# Substitutions in an antibody Fv against 6-carboxy-5,6,7,8-tetrahydropterin synthase

The target is bacterial 6-carboxy-5,6,7,8-tetrahydropterin synthase: MPGIYDICVQDHFAAAHSLRGYDGNCSNLHGHNWVIEAHIRCTKLNQLGMGIDFRDVKGVVKDVLSKLDHTNLNEVAEFGSINPTAENLAKFLYSELSRRLNTEFIKVQKIMVFESPGCGSSYQEI

The starting Fv, numbered sequentially along each chain: VH: QITLKESGPTLVKPTQTLTLTCSFSGFSLSNPNVAVGWIRQPPGKALEWLALIRWNDNTLHTTSLKTRLTISKDTSKNQVVLTMTNMDPVDTATYYCARIVLSEESGGSIFDIWGQGTTVTVSS VL: ELVLTQPPSVSAAPGQKVTISCSGSSSKLERYGVSWYQQLPGTAPKLLIYDNNERPSGIPDRFSGSKSGTSATLGITGLQTGDEADYYCGTLKITLGVGVFGGGTELTVL

Modelled complex:
């Protein structure tokens, strides 16, 4: 049976958000230094023993995060009708990174989003 | 047999928008390992990659022309369309479409089958 | 940004061997596959070599490729007058938008 390789790339961005319809502090606009982890599954390695280079993955991640960095997430088009929670952010990033990176041999496996140290949500599809 | 053929105007005026169509047969853009790309070559000059489109409508463009280029596809017609705005005489070139395929596991790719090219002159 | 540099021209007599170099401006070329394309006068380019040293079906074995570090080389043995063409090195990753060609090398068979 062929083996499976997973690689992990971490990056971050700063953005504000508020949770519409909630009673409490989270309904007020506030900022986080968001940390994300992208877990990329590689089913084969090339002749150099690489599935996909960390530096190449980081470049794509940074480009996608640039749409969110230094913004109010509630004003980003993708979050106009849904709250920009860590869960919804993880799903959004999963979709965007999968669209960019997936091939026959490379699949985004899981995205984790941390709004603060120790407090994160993940999204994956099985 | 895999073929690609470019069609569109051969003469445009400066500032006009160029629209080129790549019609292809013998393969499908529903395959995640396949894309169609555009390359141009000014008379007597080197090849320059312009843009590509993948099965899921993900697109990539050469940085220098990103604001002028749009690429789209119609999978049911086996067509890819390139639009380039604000044409200038320096954009005079032969324009090629080509099939792009994965050649190795980390995403390395090649232009394996090329169209014959169409020459576009931009003149006032 | 990755730039591929080729000599503008090379020449050799029929039956001889020639090499065409392709130098990458960054270490990305160590990790990326190099392809070679032949463009005969008045025609579209044709793939000669992919993944540094692989030949597509139908390409004679007198065409060969290699890569060492950030430099790639196309070799042509048993030169024929029909080999007069422009030769381009290139690299592309479908997911990253890194699509670049070298400036091309004009081969003359004297």
């Amino acid at each position: 049976m062929p083996g499976i390789y997973d690689i992990c790339v971490q990056d971050h961005f700063a953005a504000a958000h508020s949770l519409r319809g909630y009673d409490g502090n989270c309904s007020n606009l506030h900022g986080h230094n968001w940390v994300i982890e992208a877990h990329i599954r590689c089913t084969k390695l090339n002749q150099l023993g690489m599935g996909i280079d960390f530096r190449d993955v980081k470049g794509v991640v940074k480009d996608v995060l640039s749409k969110l960095d230094h913004t109010n997430l509630n004003e980003v088009a993708e979050f106009g009708s849904i709250n920009p929670t860590a869960e919804n952010l993880a799903k959004f990033l999963y979709s965007e990174l999968s669209r960019r990176l997936n091939t026959e041999f490379i699949k985004v496996q899981k995205i984790m989003v941390f709004e603060s140290p120790g407090c994160g949500s993940s999204y994956q599809e099985i | 047999q895999i073929t690609l053929k470019e069609s569109g105007p051969t003469l445009v005026k400066p500032t006009q928008t160029l629209t080129l169509t790549c019609s292809f047969s013998g393969f499908s853009l529903s395959n995640p390992n396949v894309a169609v790309g555009w390359i141009r070559q000014p008379p007597g000059k080197a090849l320059e990659w312009l843009a590509l489109i993948r099965w899921n409508d993900n697109t990539l463009h050469t940085t220098s022309l990103k604001t002028r280029l749009t690429i789209s596809k119609d999978t049911s017609k086996n067509q890819v369309v390139l639009t380039m705005t604000n044409m200038d005489p320096v954009d005079t070139a032969t324009y090629y479409c080509a099939r792009i395929v994965l050649s190795e596991e980390s995403g390395g790719s090649i232009f394996d089958i090329w169209g014959q090219g169409t020459t576009v002159t931009v003149s006032s | 940004e990755l730039v591929l540099t080729q000599p503008p021209s090379v020449s050799a007599a029929p039956g001889q061997k020639v090499t065409i170099s392709c130098s990458g401006s960054s270490s990305k070329l160590e990790r990326y596959g190099v392809s070679w394309y032949q463009q005969l006068p008045g025609t579209a380019p044709k793939l000669l070599i992919y993944d540094n040293n692989e030949r597509p079906s139908g390409i004679p074995d007198r065409f060969s490729g290699s890569k060492s570090g950030t430099s790639a080389t196309l070799g042509i043995t048993g030169l024929q007058t029909g080999d007069e063409a422009d030769y381009y090195c290139g690299t592309l990753k479908i997911t990253l938008g890194v699509g670049v060609f070298g400036g091309g090398t004009e081969l003359t068979v004297l």

All structures and binding changes here come from a computational model that scores predicted interfaces, not from measurements.

## Heavy-chain E105P

E105P in CDR-H3 is predicted to improve binding. Proline sits against the same target residues as the glutamate: Lys44, Leu45, Asn46 and Phe105. Elsewhere, heavy-chain Pro32 gains packing against target Thr103, and heavy-chain Ser106 against target Asn46. The ring may steady the loop on a partly hydrophobic patch that does not need the charge. This design becomes the current lead.

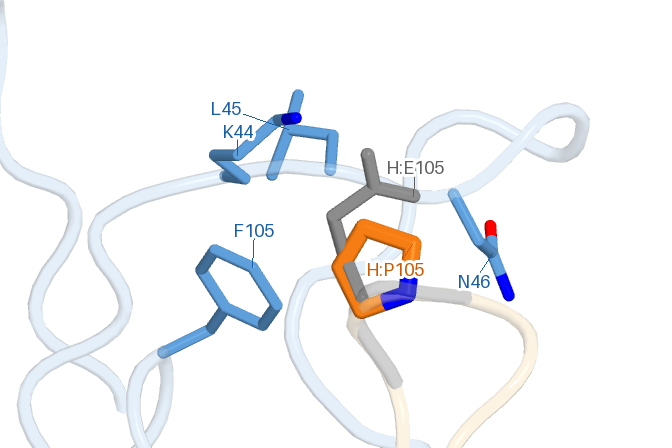
Heavy-chain E105P, with the old side chain in gray, the new one in orange, and target Lys44, Leu45, Asn46 and Phe105 in blue. Each close-up shows one of several predicted models, with close polar atoms joined by dashes; a bond that most other predictions lack is treated as absent in the text.

## Heavy-chain N58L

With N58L in CDR-H2, the design ranks lower than the current lead. Asparagine rests against target Arg99, while leucine reaches both Arg99 and Arg100. The wider contact does not pay off, perhaps because a polar amide is more comfortable beside two charged side chains. Asn58 stays.

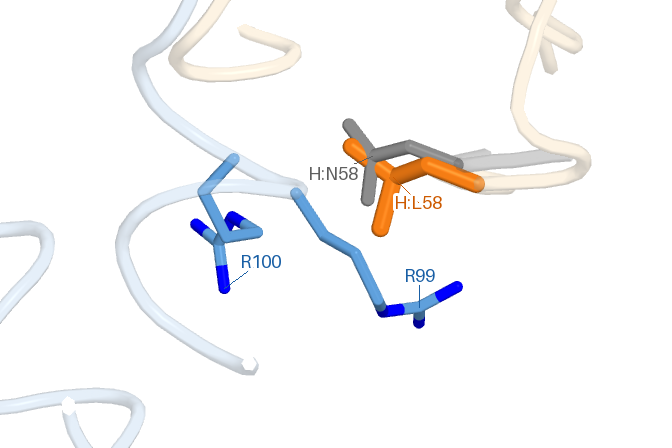
Heavy-chain N58L beside target Arg99 and Arg100.

## Heavy-chain R54H

Predicted affinity decreases sharply with R54H in CDR-H2. Arginine hydrogen-bonds to the backbone of target Arg100 and Asn102, and the shorter histidine probably cannot span those sites. The model cannot place the variant reliably, so its contacts are unknown.

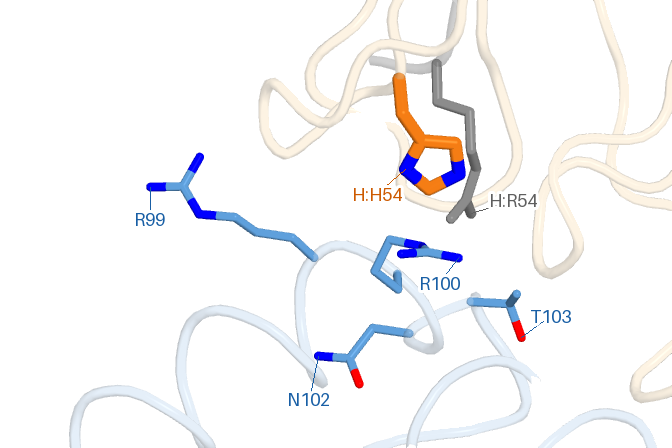
Heavy-chain R54H with target Arg99, Arg100, Asn102 and Thr103.

## Light-chain L96T

L96T in CDR-L3 leaves predicted affinity essentially unchanged. Leucine and threonine both lie against target Asp56, suggesting that this contact tolerates a smaller, more polar residue. The current lead keeps Leu96.

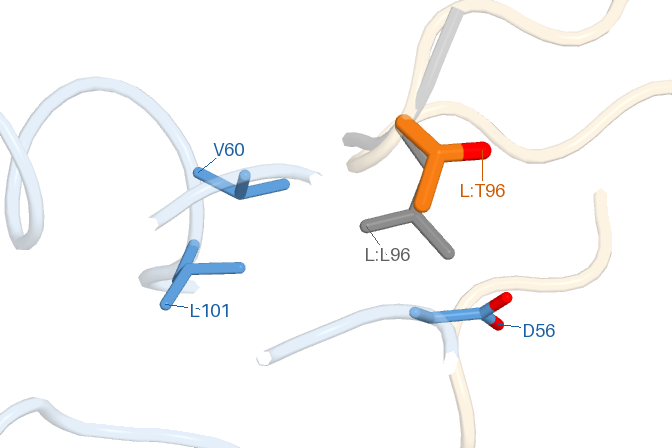
Light-chain L96T near target Asp56, Val60 and Leu101.

## Heavy-chain R54L

The R54L design is far inferior by the score. Leucine has no side-chain donor to replace arginine's hydrogen bonds to the target backbone at Arg100 and Asn102. That is a likely cause, although there is no dependable binding pose to inspect.

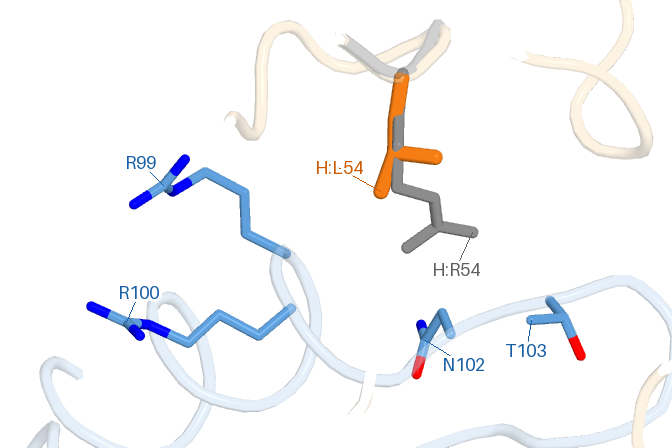
Heavy-chain R54L laid onto the earlier design's pose, with target Arg99, Arg100, Asn102 and Thr103.

## Light-chain L96K

L96K is predicted to impair binding. Lysine might seem a natural partner for target Asp56, but it only packs there, as leucine does, and forms no salt bridge. Since neutral threonine is tolerated, the cost may come from bringing an unpaired charge into the interface.

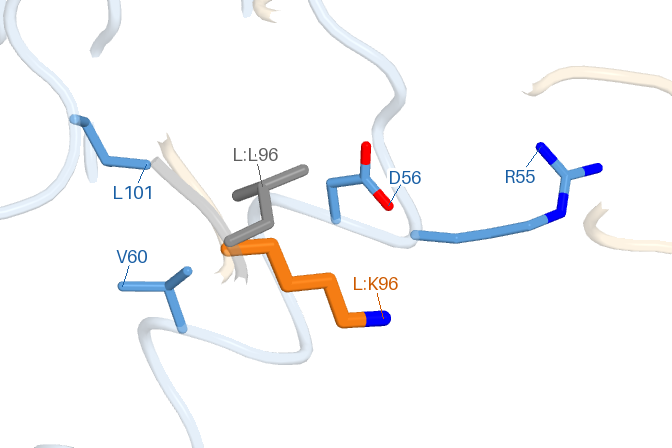
Light-chain L96K with target Arg55, Asp56, Val60 and Leu101.

## Heavy-chain N58W

The N58W design ranks lower. Tryptophan extends asparagine's contact with target Arg99 to include Arg100. Aromatic rings can stack favorably on arginine, but as with leucine, added hydrophobic surface appears to earn nothing here.

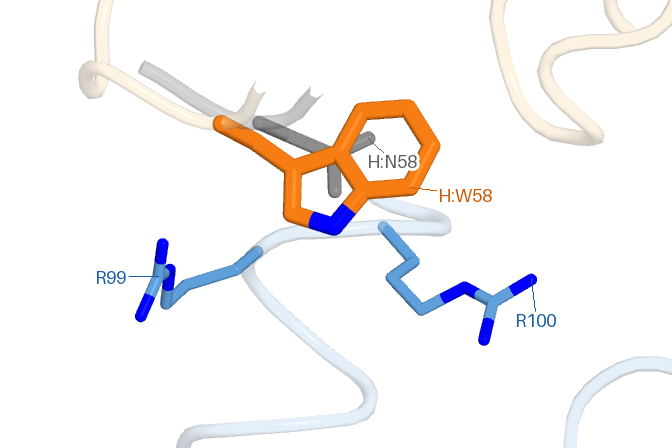
Heavy-chain N58W alongside target Arg99 and Arg100.

## Heavy-chain S106Y

S106Y in CDR-H3 brings a large decrease in predicted affinity. Serine touches target Asn46 and hydrogen-bonds to it. Tyrosine trades that bond for one to the target Lys44 backbone, and spreads across target Cys42, Lys44, Leu45, Asn46, Gly51, Ile52 and Ile106.

Its neighbors lose ground: heavy-chain Leu102 comes off target Phe105, and heavy-chain Pro105 off target Leu45 and Asn46. The bulky ring seems to win its own contacts by displacing the rest of the loop.

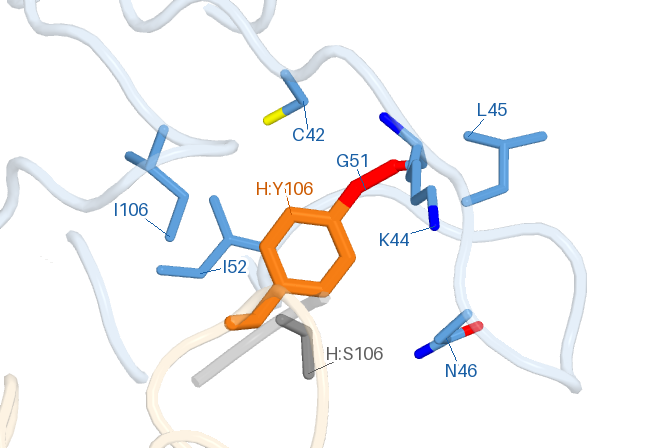
Heavy-chain S106Y among target Cys42, Lys44, Leu45, Asn46, Gly51, Ile52 and Ile106.

## Light-chain T95F

Predicted affinity increases with T95F in CDR-L3. Threonine contacts only target Leu101, whereas phenylalanine also reaches Ile52, and its backbone hydrogen-bonds to target Arg100. The ring plausibly covers this hydrophobic patch better, enough to offset the lost packing of light-chain Tyr32 against target Asp56. T95F joins heavy-chain E105P in the current lead.

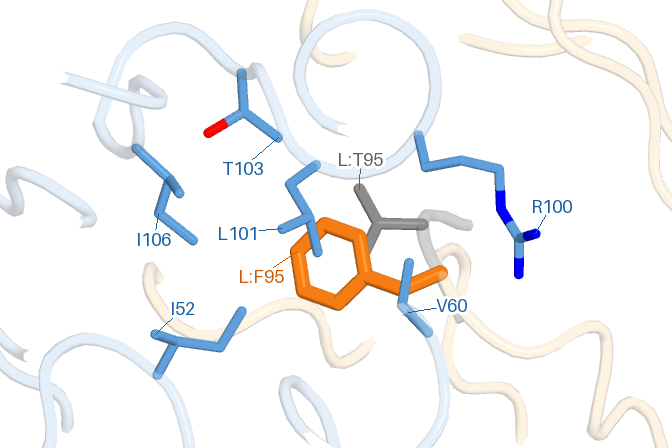
Light-chain T95F with target Ile52, Val60, Arg100, Leu101, Thr103 and Ile106.

## Heavy-chain L60F

L60F in CDR-H2 is inferior to the current lead by the score. Leucine only grazes target Arg100. Phenylalanine settles against it, but heavy-chain Asn58 loses its contact with target Arg99, so the larger ring may be disturbing its neighbor.

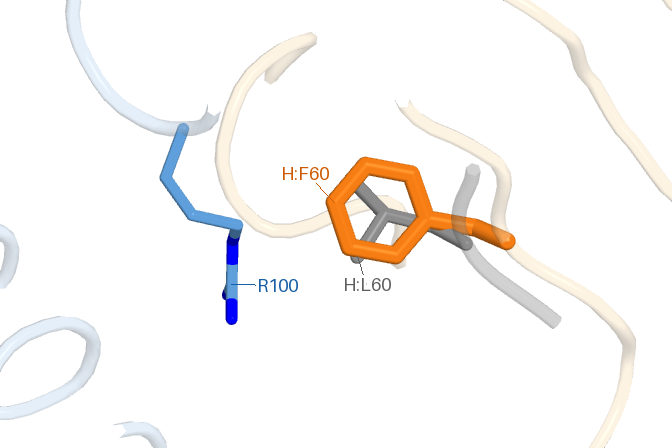
Heavy-chain L60F next to target Arg100.

## Heavy-chain N58L with light-chain Phe95 present

Made on the current lead, N58L ranks about level with it. Asparagine now touches both target Arg99 and Arg100, and leucine does the same, while light-chain Tyr32 regains its packing against target Asp56. The earlier penalty thus seems to depend on the surrounding design. With no predicted gain, Asn58 stays.

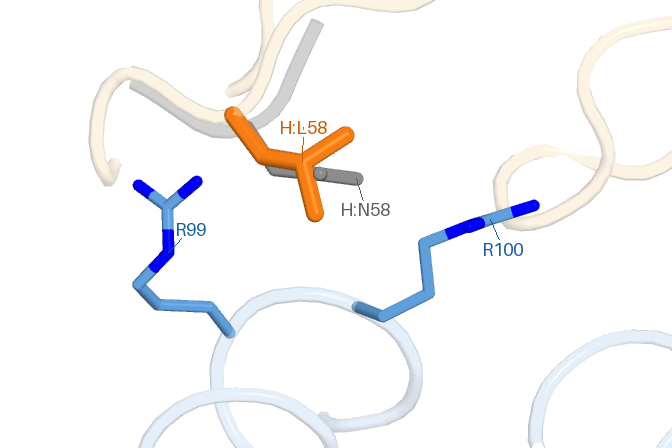
Heavy-chain N58L shown with target Arg99 and Arg100.

## Heavy-chain W55Y

The design with W55Y in CDR-H2 ranks higher. Both tryptophan and tyrosine make only glancing contact with target Asn102, so the contacts do not explain the gain. The current lead now carries W55Y along with heavy-chain E105P and light-chain T95F.

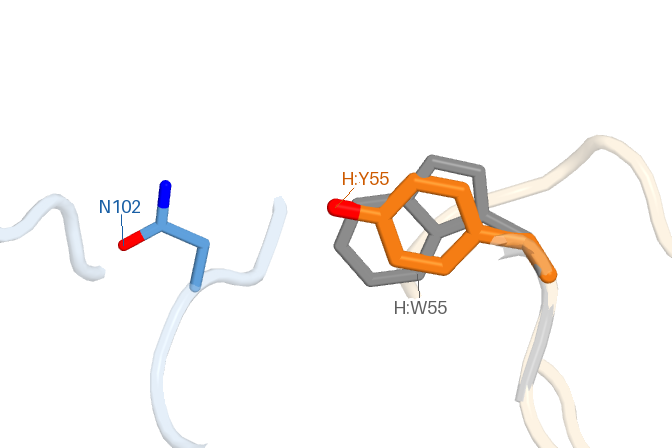
Heavy-chain W55Y near target Asn102.

## Light-chain F95R

F95R is predicted to impair binding severely. In the current lead, phenylalanine lies against target Ile52, Asp56 and Leu101. Arginine keeps Ile52 and Leu101, hydrogen-bonds to the Leu101 backbone, and bonds through its own backbone to target Arg100. New packing also appears between heavy-chain Glu104 and target Thr103, heavy-chain Pro105 and target Gly51, and light-chain Leu96 and target Gly59.

However, heavy-chain Arg54 loses its bond to the target Arg100 backbone, heavy-chain Asn58 leaves that same residue, and heavy-chain Leu102 leaves target Thr103. These losses, together with a charge on a hydrophobic patch, probably outweigh the additions.

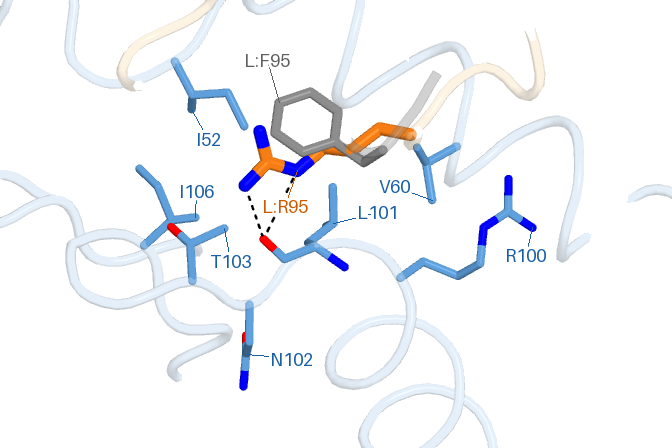
Light-chain F95R among target Ile52, Val60, Arg100, Leu101, Asn102, Thr103 and Ile106.

## Heavy-chain R54F

R54F ranks far lower than the current lead. Phenylalanine offers bulk but cannot reproduce the hydrogen bonds to the backbone of target Arg100 and Asn102, and again no trustworthy pose emerges. Taken with histidine and leucine, this suggests that the site needs arginine's combination of reach and donor groups.

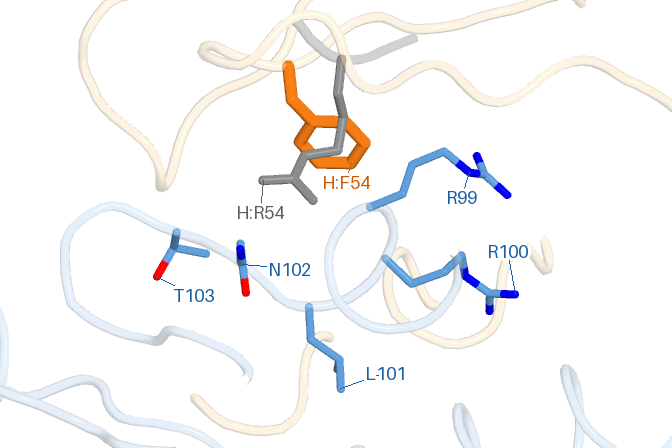
Heavy-chain R54F with target Arg99, Arg100, Leu101, Asn102 and Thr103.

## Heavy-chain N33H

With N33H in CDR-H1, predicted affinity decreases. Asparagine hydrogen-bonds to both the backbone and the side chain of target Glu104, while histidine keeps only the side-chain bond. Heavy-chain Pro32 also loses target Thr103, though light-chain Phe95 gains a bond from its backbone to target Arg100. The compact amide seems better shaped for the double interaction.

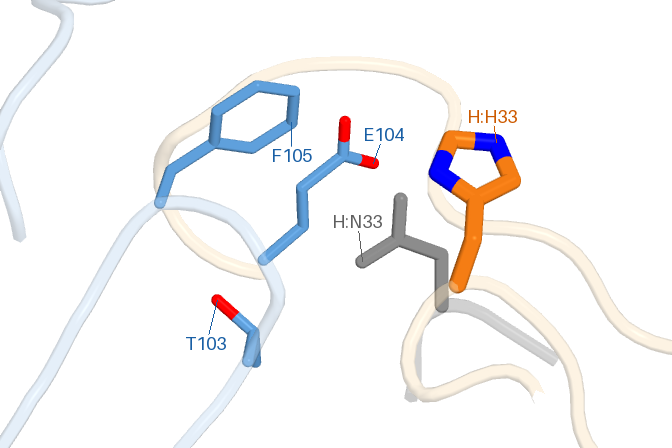
Heavy-chain N33H beside target Thr103, Glu104 and Phe105.

## Heavy-chain E104G

By the score, E104G in CDR-H3 is greatly inferior. The glutamate merely brushes target Asn46, and glycine makes no lasting contact, so the direct loss explains little.

The wider interface shifts, though. Packing disappears between heavy-chain Leu102 and target Phe105, heavy-chain Pro105 and target Leu45, and light-chain Arg31 and target Asp53. New hydrogen bonds join heavy-chain Ser106 to the backbone of target Met50 and Gly51, and the light-chain Phe95 backbone to target Arg100. Glycine's flexibility may let the loop slip into a less favorable position.

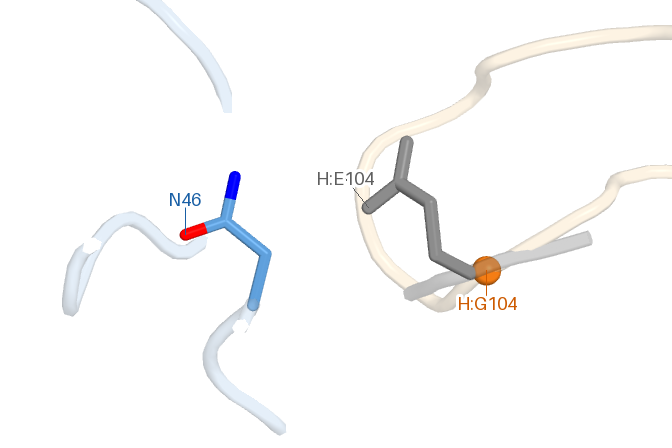
Heavy-chain E104G near target Asn46.

## The final design and what the predictions favor

The best design combines heavy-chain W55Y and E105P with light-chain T95F. It ranks far higher than the starting Fv, and its interface is predicted with confidence.

Its sequence is: VH: QITLKESGPTLVKPTQTLTLTCSFSGFSLSNPNVAVGWIRQPPGKALEWLALIRYNDNTLHTTSLKTRLTISKDTSKNQVVLTMTNMDPVDTATYYCARIVLSEPSGGSIFDIWGQGTTVTVSS VL: ELVLTQPPSVSAAPGQKVTISCSGSSSKLERYGVSWYQQLPGTAPKLLIYDNNERPSGIPDRFSGSKSGTSATLGITGLQTGDEADYYCGTLKIFLGVGVFGGGTELTVL

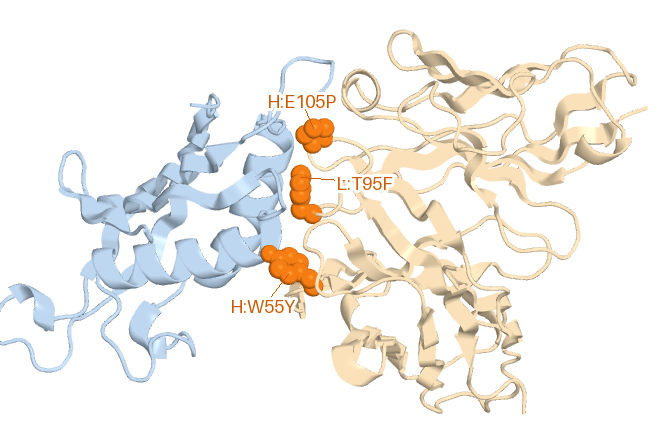
The whole final complex, with the target in pale blue, the binder in pale orange, and side chains that differ from the start as orange spheres.

Along target Arg99 to Glu104, the predictions favor polar side chains that bond to the backbone. Heavy-chain Arg54 tolerates none of the replacements tried, and heavy-chain Asn33 is preferred to histidine. Heavy-chain Asn56 also bonds to this backbone, though it is never varied. Nearby, tyrosine is favored over tryptophan at heavy-chain position 55, for unclear reasons.

On the more hydrophobic patches, they favor nonpolar rings: light-chain Phe95 against target Ile52 and Leu101, and heavy-chain Pro105 against target Leu45 and Phe105. Around that proline, heavy-chain Leu102 covers target Thr103 and Phe105, and the small heavy-chain Ser106 bonds to target Asn46. Target Asp53 and Asp56 form salt bridges with light-chain Arg31 and Lys93, respectively, although no substitution tests those pairs.

The predictions disfavor positive charge at light-chain positions 95 and 96, large aromatics at heavy-chain positions 58, 60 and 106, and glycine at heavy-chain position 104. Extra contacts alone are a poor guide to predicted affinity, so check what a new side chain costs its neighbors.